# Minibinder design against an Aneurinibacillus rubrerythrin domain

The target is a rubrerythrin diiron-binding domain-containing protein from Aneurinibacillus. The site consists of one face of a helix and the loop that follows it, and the binder is an 83-residue miniprotein. All structures and binding effects described here come from prediction rather than measurement.

Target sequence: MNLYTSDITQGYSPYPFAFIPIQYQAQPVPPSYQMYQTNLQAVLPLLQQAVQGERNDELFYNYLIQNAPSNQDREIIVSIRDDERRHRQMFKQMYYALTGRIIESTNNESFERPPSYLAGIEKAIFGELSAVELYRKIYFTIPNIVFKNMVFEILTDEIKHASKYNFLYAKNK

Starting binder: NLSPAERQAAVDYLHMQLALASFDLDELDEDPPPAEEADLVRRFREAYSGLRALEPDLSPEQREDVRVVYAKFRARFGDEADR

The target's helix presents Arg85, Arg88, Gln89, Lys92, Gln93 and Tyr96, and its loop runs from Gly100 to Glu104. The binder faces them with helices 1 and 3. Below, residues numbered above 80 are the target's, and the rest are the binder's. Each variant is built on and compared with the baseline, the best design up to that point.

## D65V

Against the target, D65V makes for a binder predicted to be about unchanged. Asp65, in helix 3, packs against the target's Arg101 and Ile102, forming a salt bridge with the former and a hydrogen bond to the latter's backbone. Valine keeps only the Ile102 packing. Hydrophobic contact, including some newly made by Phe23, may offset the polar losses. The baseline keeps Asp65.

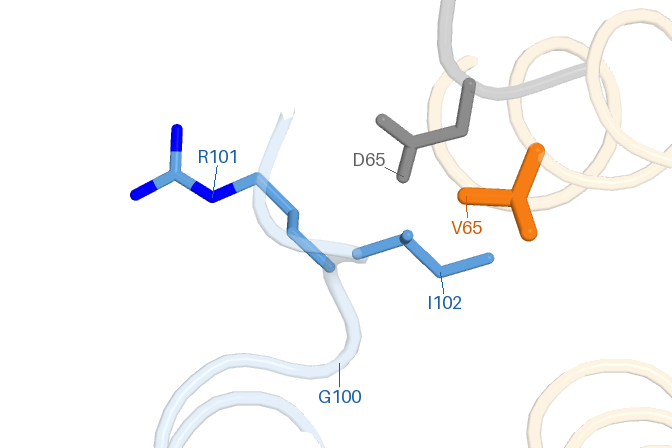
D65V beside the target's Gly100, Arg101 and Ile102, with the old side chain gray, the new one orange and target residues blue. Dashes in these pictures mark polar contacts in a single prediction; the discussion ignores those that don't recur across predictions.

## H15F

If the binder acquires H15F, the complex is expected to be far less stable. His15, in helix 1, hydrogen-bonds to the target's Tyr96 and packs against Tyr96 and Ile102. Phenylalanine preserves the packing but has no polar atom for the bond. The pose shifts, and the backbones of Met16 and Phe23 lose their hydrogen bonds to the target, suggesting that histidine helps position the helix.

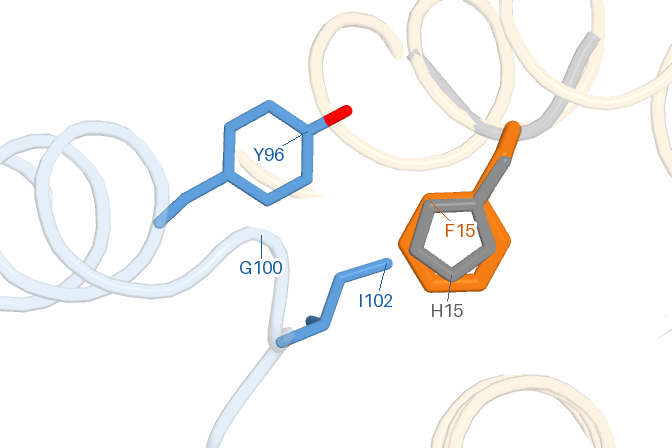
H15F with the target's Tyr96, Gly100 and Ile102, the old binder laid onto the new pose.

## D26F

After D26F, predicted affinity is much lower. Asp26, in helix 1, forms a salt bridge with the target's Lys92, though it also lies near the like-charged Glu104. With phenylalanine, no reliable pose emerges. The salt bridge may be worth more than the repulsion costs, or the ring may not fit.

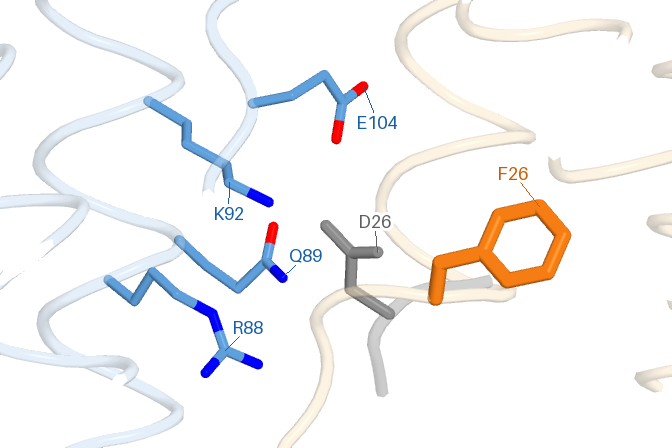
D26F laid onto the earlier design's pose, near the target's Arg88, Gln89, Lys92 and Glu104.

## A19L

The binder bearing A19L falls far short of the baseline in the prediction. Ala19 nestles against the target's Tyr96 and Ile102, whereas the leucine variant has no dependable placement. There is probably little room here for more than a methyl group.

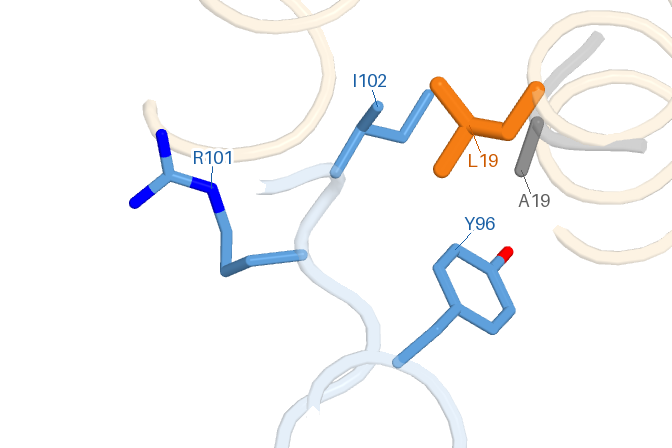
A19L laid onto the earlier design's pose, beside the target's Tyr96, Arg101 and Ile102.

## L20Y

Against the baseline, L20Y likely wins on predicted binding. Leu20, in helix 1, makes no consistent target contact, but the longer tyrosine reaches Gln93 and Tyr96, plausibly extending the packed surface. The pose also shifts: Phe23 gains Ile102 packing and loses its backbone bond to Gln89, Glu27 trades Gln89 for Arg86, and Asp29 approaches the like-charged Asp82. L20Y joins the baseline.

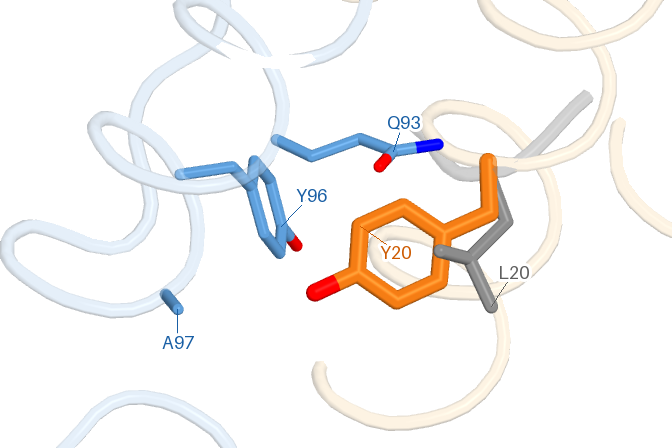
L20Y with the target's Gln93, Tyr96 and Ala97, the old binder laid onto the new pose.

## F23A

With F23A, modelled binding drops sharply. The ring of Phe23 lies against the target's Lys92, Gln93, Tyr96 and Ile102, spanning helix and loop. Alanine only grazes Gln89, and the pose moves. Removing the ring probably leaves a gap in the middle of the interface.

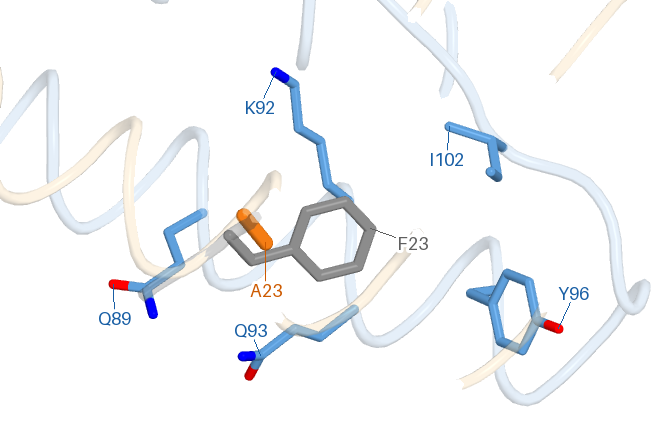
F23A among the target's Gln89, Lys92, Gln93, Tyr96 and Ile102.

## E61G

E61G makes for a better predicted binder. Glu61, in helix 3, packs against the target's Arg101 without forming a salt bridge, while glycine hydrogen-bonds to that arginine through its backbone. Losing the side chain may allow a closer approach.

The pose shifts too. Glu27 leaves Arg86, regains Gln89 and forms a salt bridge with Arg88, while Asp29 moves away from Asp82. Tyr20 loses its Tyr96 contact. The baseline becomes L20Y/E61G.

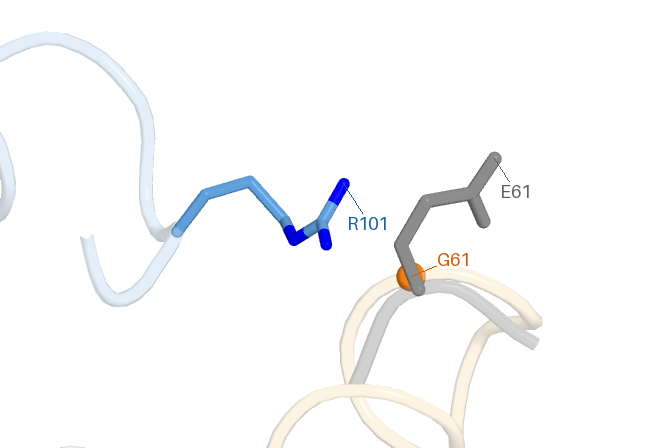
E61G beside the target's Arg101.

## F23D

With F23D in place, the complex is expected to be much less stable. In this baseline, Phe23 has its broad packing and again bonds to the target's Gln89 through its backbone. The aspartate variant cannot be placed with confidence. A short, charged side chain is probably a poor match for Tyr96 and Ile102, even with Lys92 nearby.

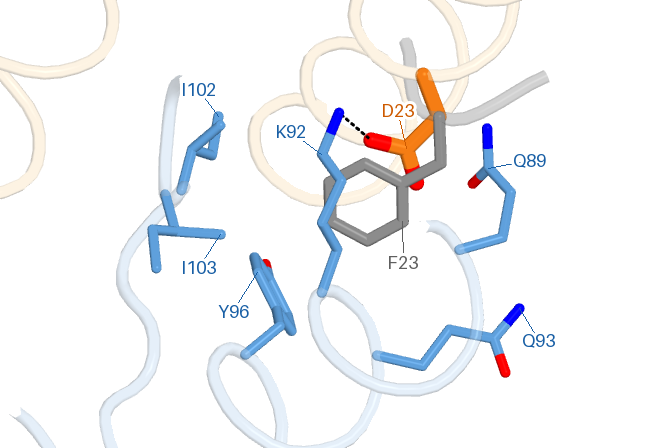
F23D among the target's Gln89, Lys92, Gln93, Tyr96, Ile102 and Ile103.

## D24K

After D24K, computed affinity is far lower. Asp24, in helix 1, hydrogen-bonds to the target's Gln89, and lysine yields no reliable pose. The change removes a short hydrogen-bond acceptor and brings positive charge toward an arginine-rich helix, either of which could be responsible.

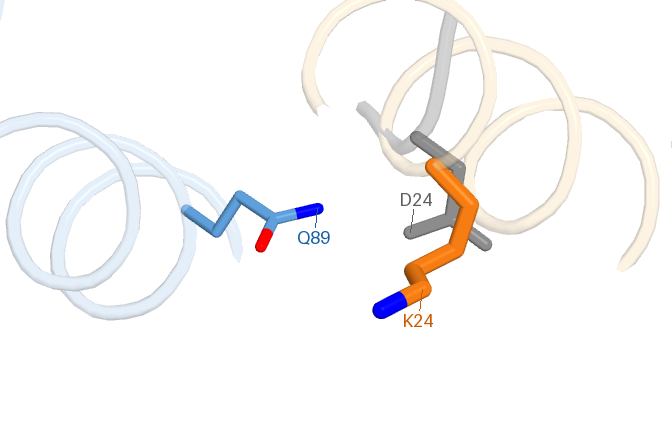
D24K laid onto the earlier design's pose, beside the target's Gln89.

## V69I

The binder bearing V69I is predicted to perform far below the baseline. Val69, in helix 3, only brushes the target's Ile102, whereas isoleucine packs against it. Ser22 gains a hydrogen bond to Glu104, and Phe23 exchanges Tyr96 packing for Gln89. The extra bulk may disturb the ring's seating, although the contacts do not fully explain so large a loss.

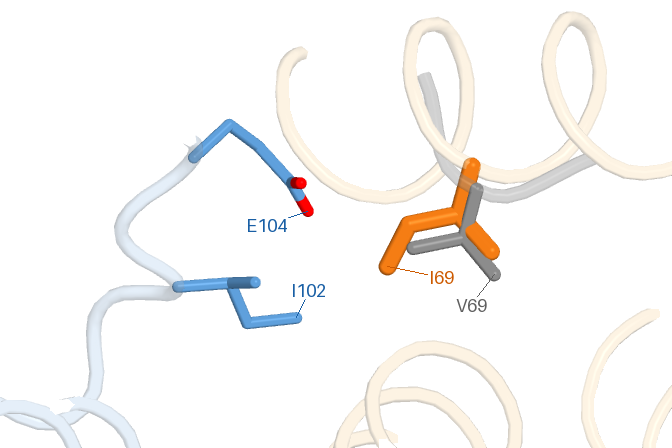
V69I beside the target's Ile102 and Glu104.

## D24E

Against the baseline, D24E likely loses on predicted binding. Glutamate retains the charge but replaces Asp24's hydrogen bond to the target's Gln89 with a glancing contact. Glu27 also loses its packing on Gln89, as does Val68 on Glu104. Side-chain length therefore appears to matter alongside charge.

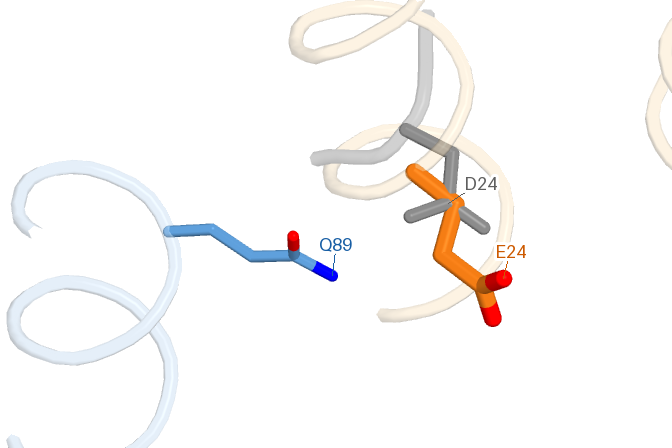
D24E beside the target's Gln89.

## R63L

With R63L, modelled binding holds roughly steady. Neither arginine nor leucine at this helix 3 position makes lasting contact with the target, which probably explains the tolerance. The baseline keeps Arg63.

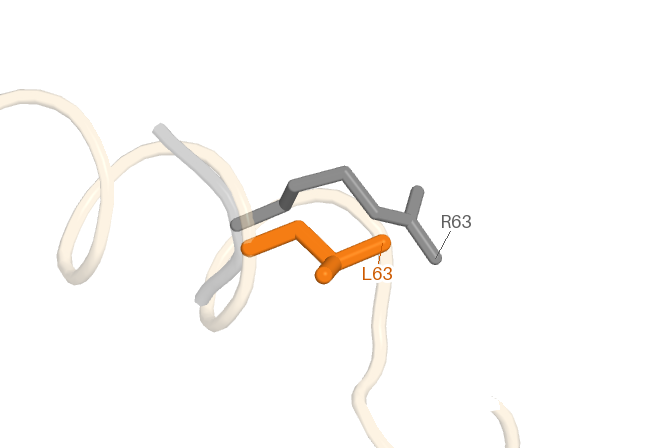
R63L, with no target residue close enough to be drawn.

## D65Y

Against the target, D65Y makes for a much worse predicted binder. Asp65's salt bridge to Arg101 and hydrogen bond to the Ile102 backbone give way to a variant with no dependable pose. Since valine also lacks those bonds and is tolerated in the starting design, tyrosine's bulk is the likelier problem.

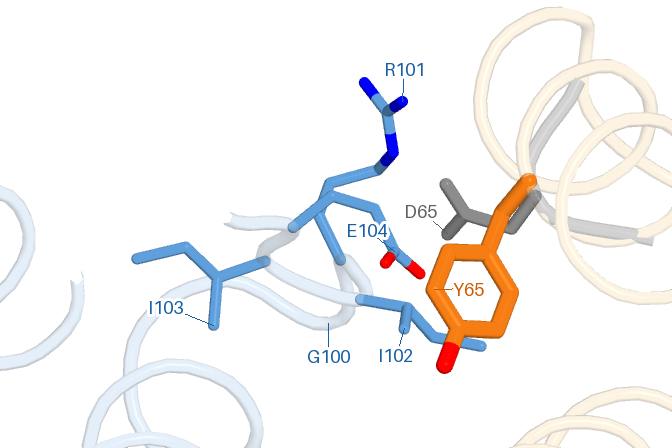
D65Y laid onto the earlier design's pose, along the target's Gly100 to Glu104.

## D65E

If the binder acquires D65E, the complex is computed to be far less stable. Glutamate reproduces all of Asp65's contacts with the target's Arg101 and Ile102. However, Val68 loses its packing on Glu104, and Lys72 comes near the like-charged Lys92. The longer side chain may displace helix 3, which would fit a preference for compact residues here.

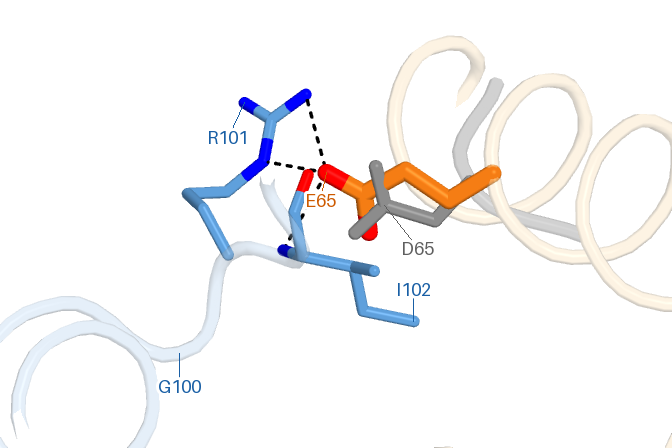
D65E beside the target's Gly100, Arg101 and Ile102.

## F23Y

After F23Y, predicted affinity is much lower. Tyrosine keeps Phe23's packing on the target's Lys92 and Ile102, but loses Gln93, Tyr96 and the backbone bond to Gln89. Val68 also parts from Glu104. The added hydroxyl seems to keep the ring from settling in the same place.

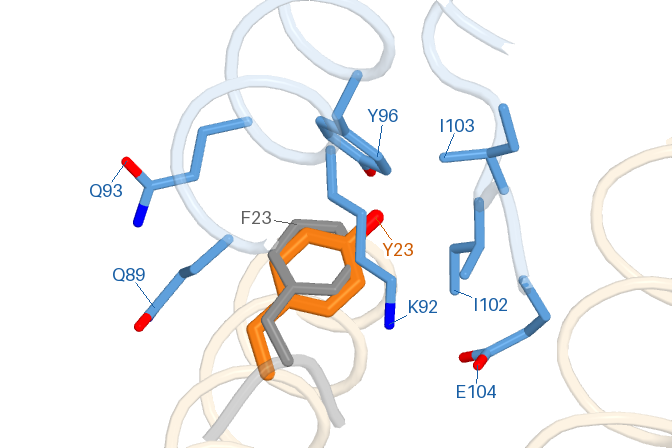
F23Y among the target's Gln89, Lys92, Gln93, Tyr96 and Ile102 to Glu104.

## F23Q

The binder bearing F23Q trails the baseline by a wide margin in the prediction. It takes a different pose, in which glutamine hydrogen-bonds to the target's Lys92 and Ile103 backbone and packs against Ser105. These contacts apparently cannot replace the phenyl ring's packing across Lys92, Gln93, Tyr96 and Ile102.

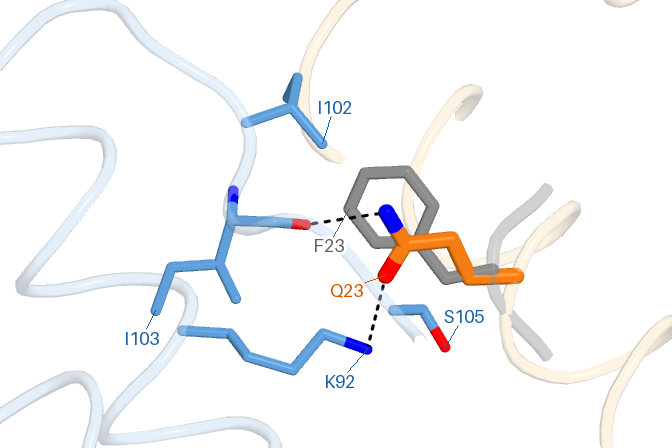
F23Q with the target's Lys92, Ile102, Ile103 and Ser105, the old binder laid onto the new pose.

## Final design

The best design overall is L20Y/E61G. It is predicted to bind far better than the starting design, and its interface is modelled with confidence.

Final binder: NLSPAERQAAVDYLHMQLAYASFDLDELDEDPPPAEEADLVRRFREAYSGLRALEPDLSPGQREDVRVVYAKFRARFGDEADR

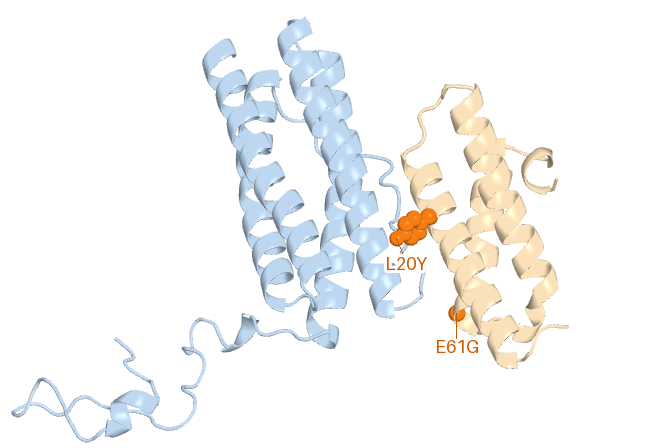
The final complex, with the target pale blue, the binder pale orange and side chains that differ from the start as orange spheres.

## What the target wants

The predictions favor a close fit around the target's Tyr96 and Ile102. On the binder, that means an unsubstituted phenyl ring at 23, a small alanine at 19, and a histidine at 15 that both packs and hydrogen-bonds. Tyrosine at 20 adds contact with the target's Gln93.

Along the target's basic helix, they favor acidic binder residues. Asp24 bonds to Gln89, and Asp26 pairs with Lys92. Glu27 and Asp29 form salt bridges with Arg88 and Arg85, respectively, though neither position is tested directly.

Against the target's loop, they favor compact side chains: glycine at 61, aspartate at 65 (valine ties in the starting design) and valine at 69. The binder's Val68 and Lys72, also untested, engage Glu104.

The changes to avoid are added bulk at 19, 65 or 69, a longer or positive residue at 24, phenylalanine at 15 or 26, and a smaller or more polar residue at 23. Even conservative changes can carry a large predicted cost on this surface.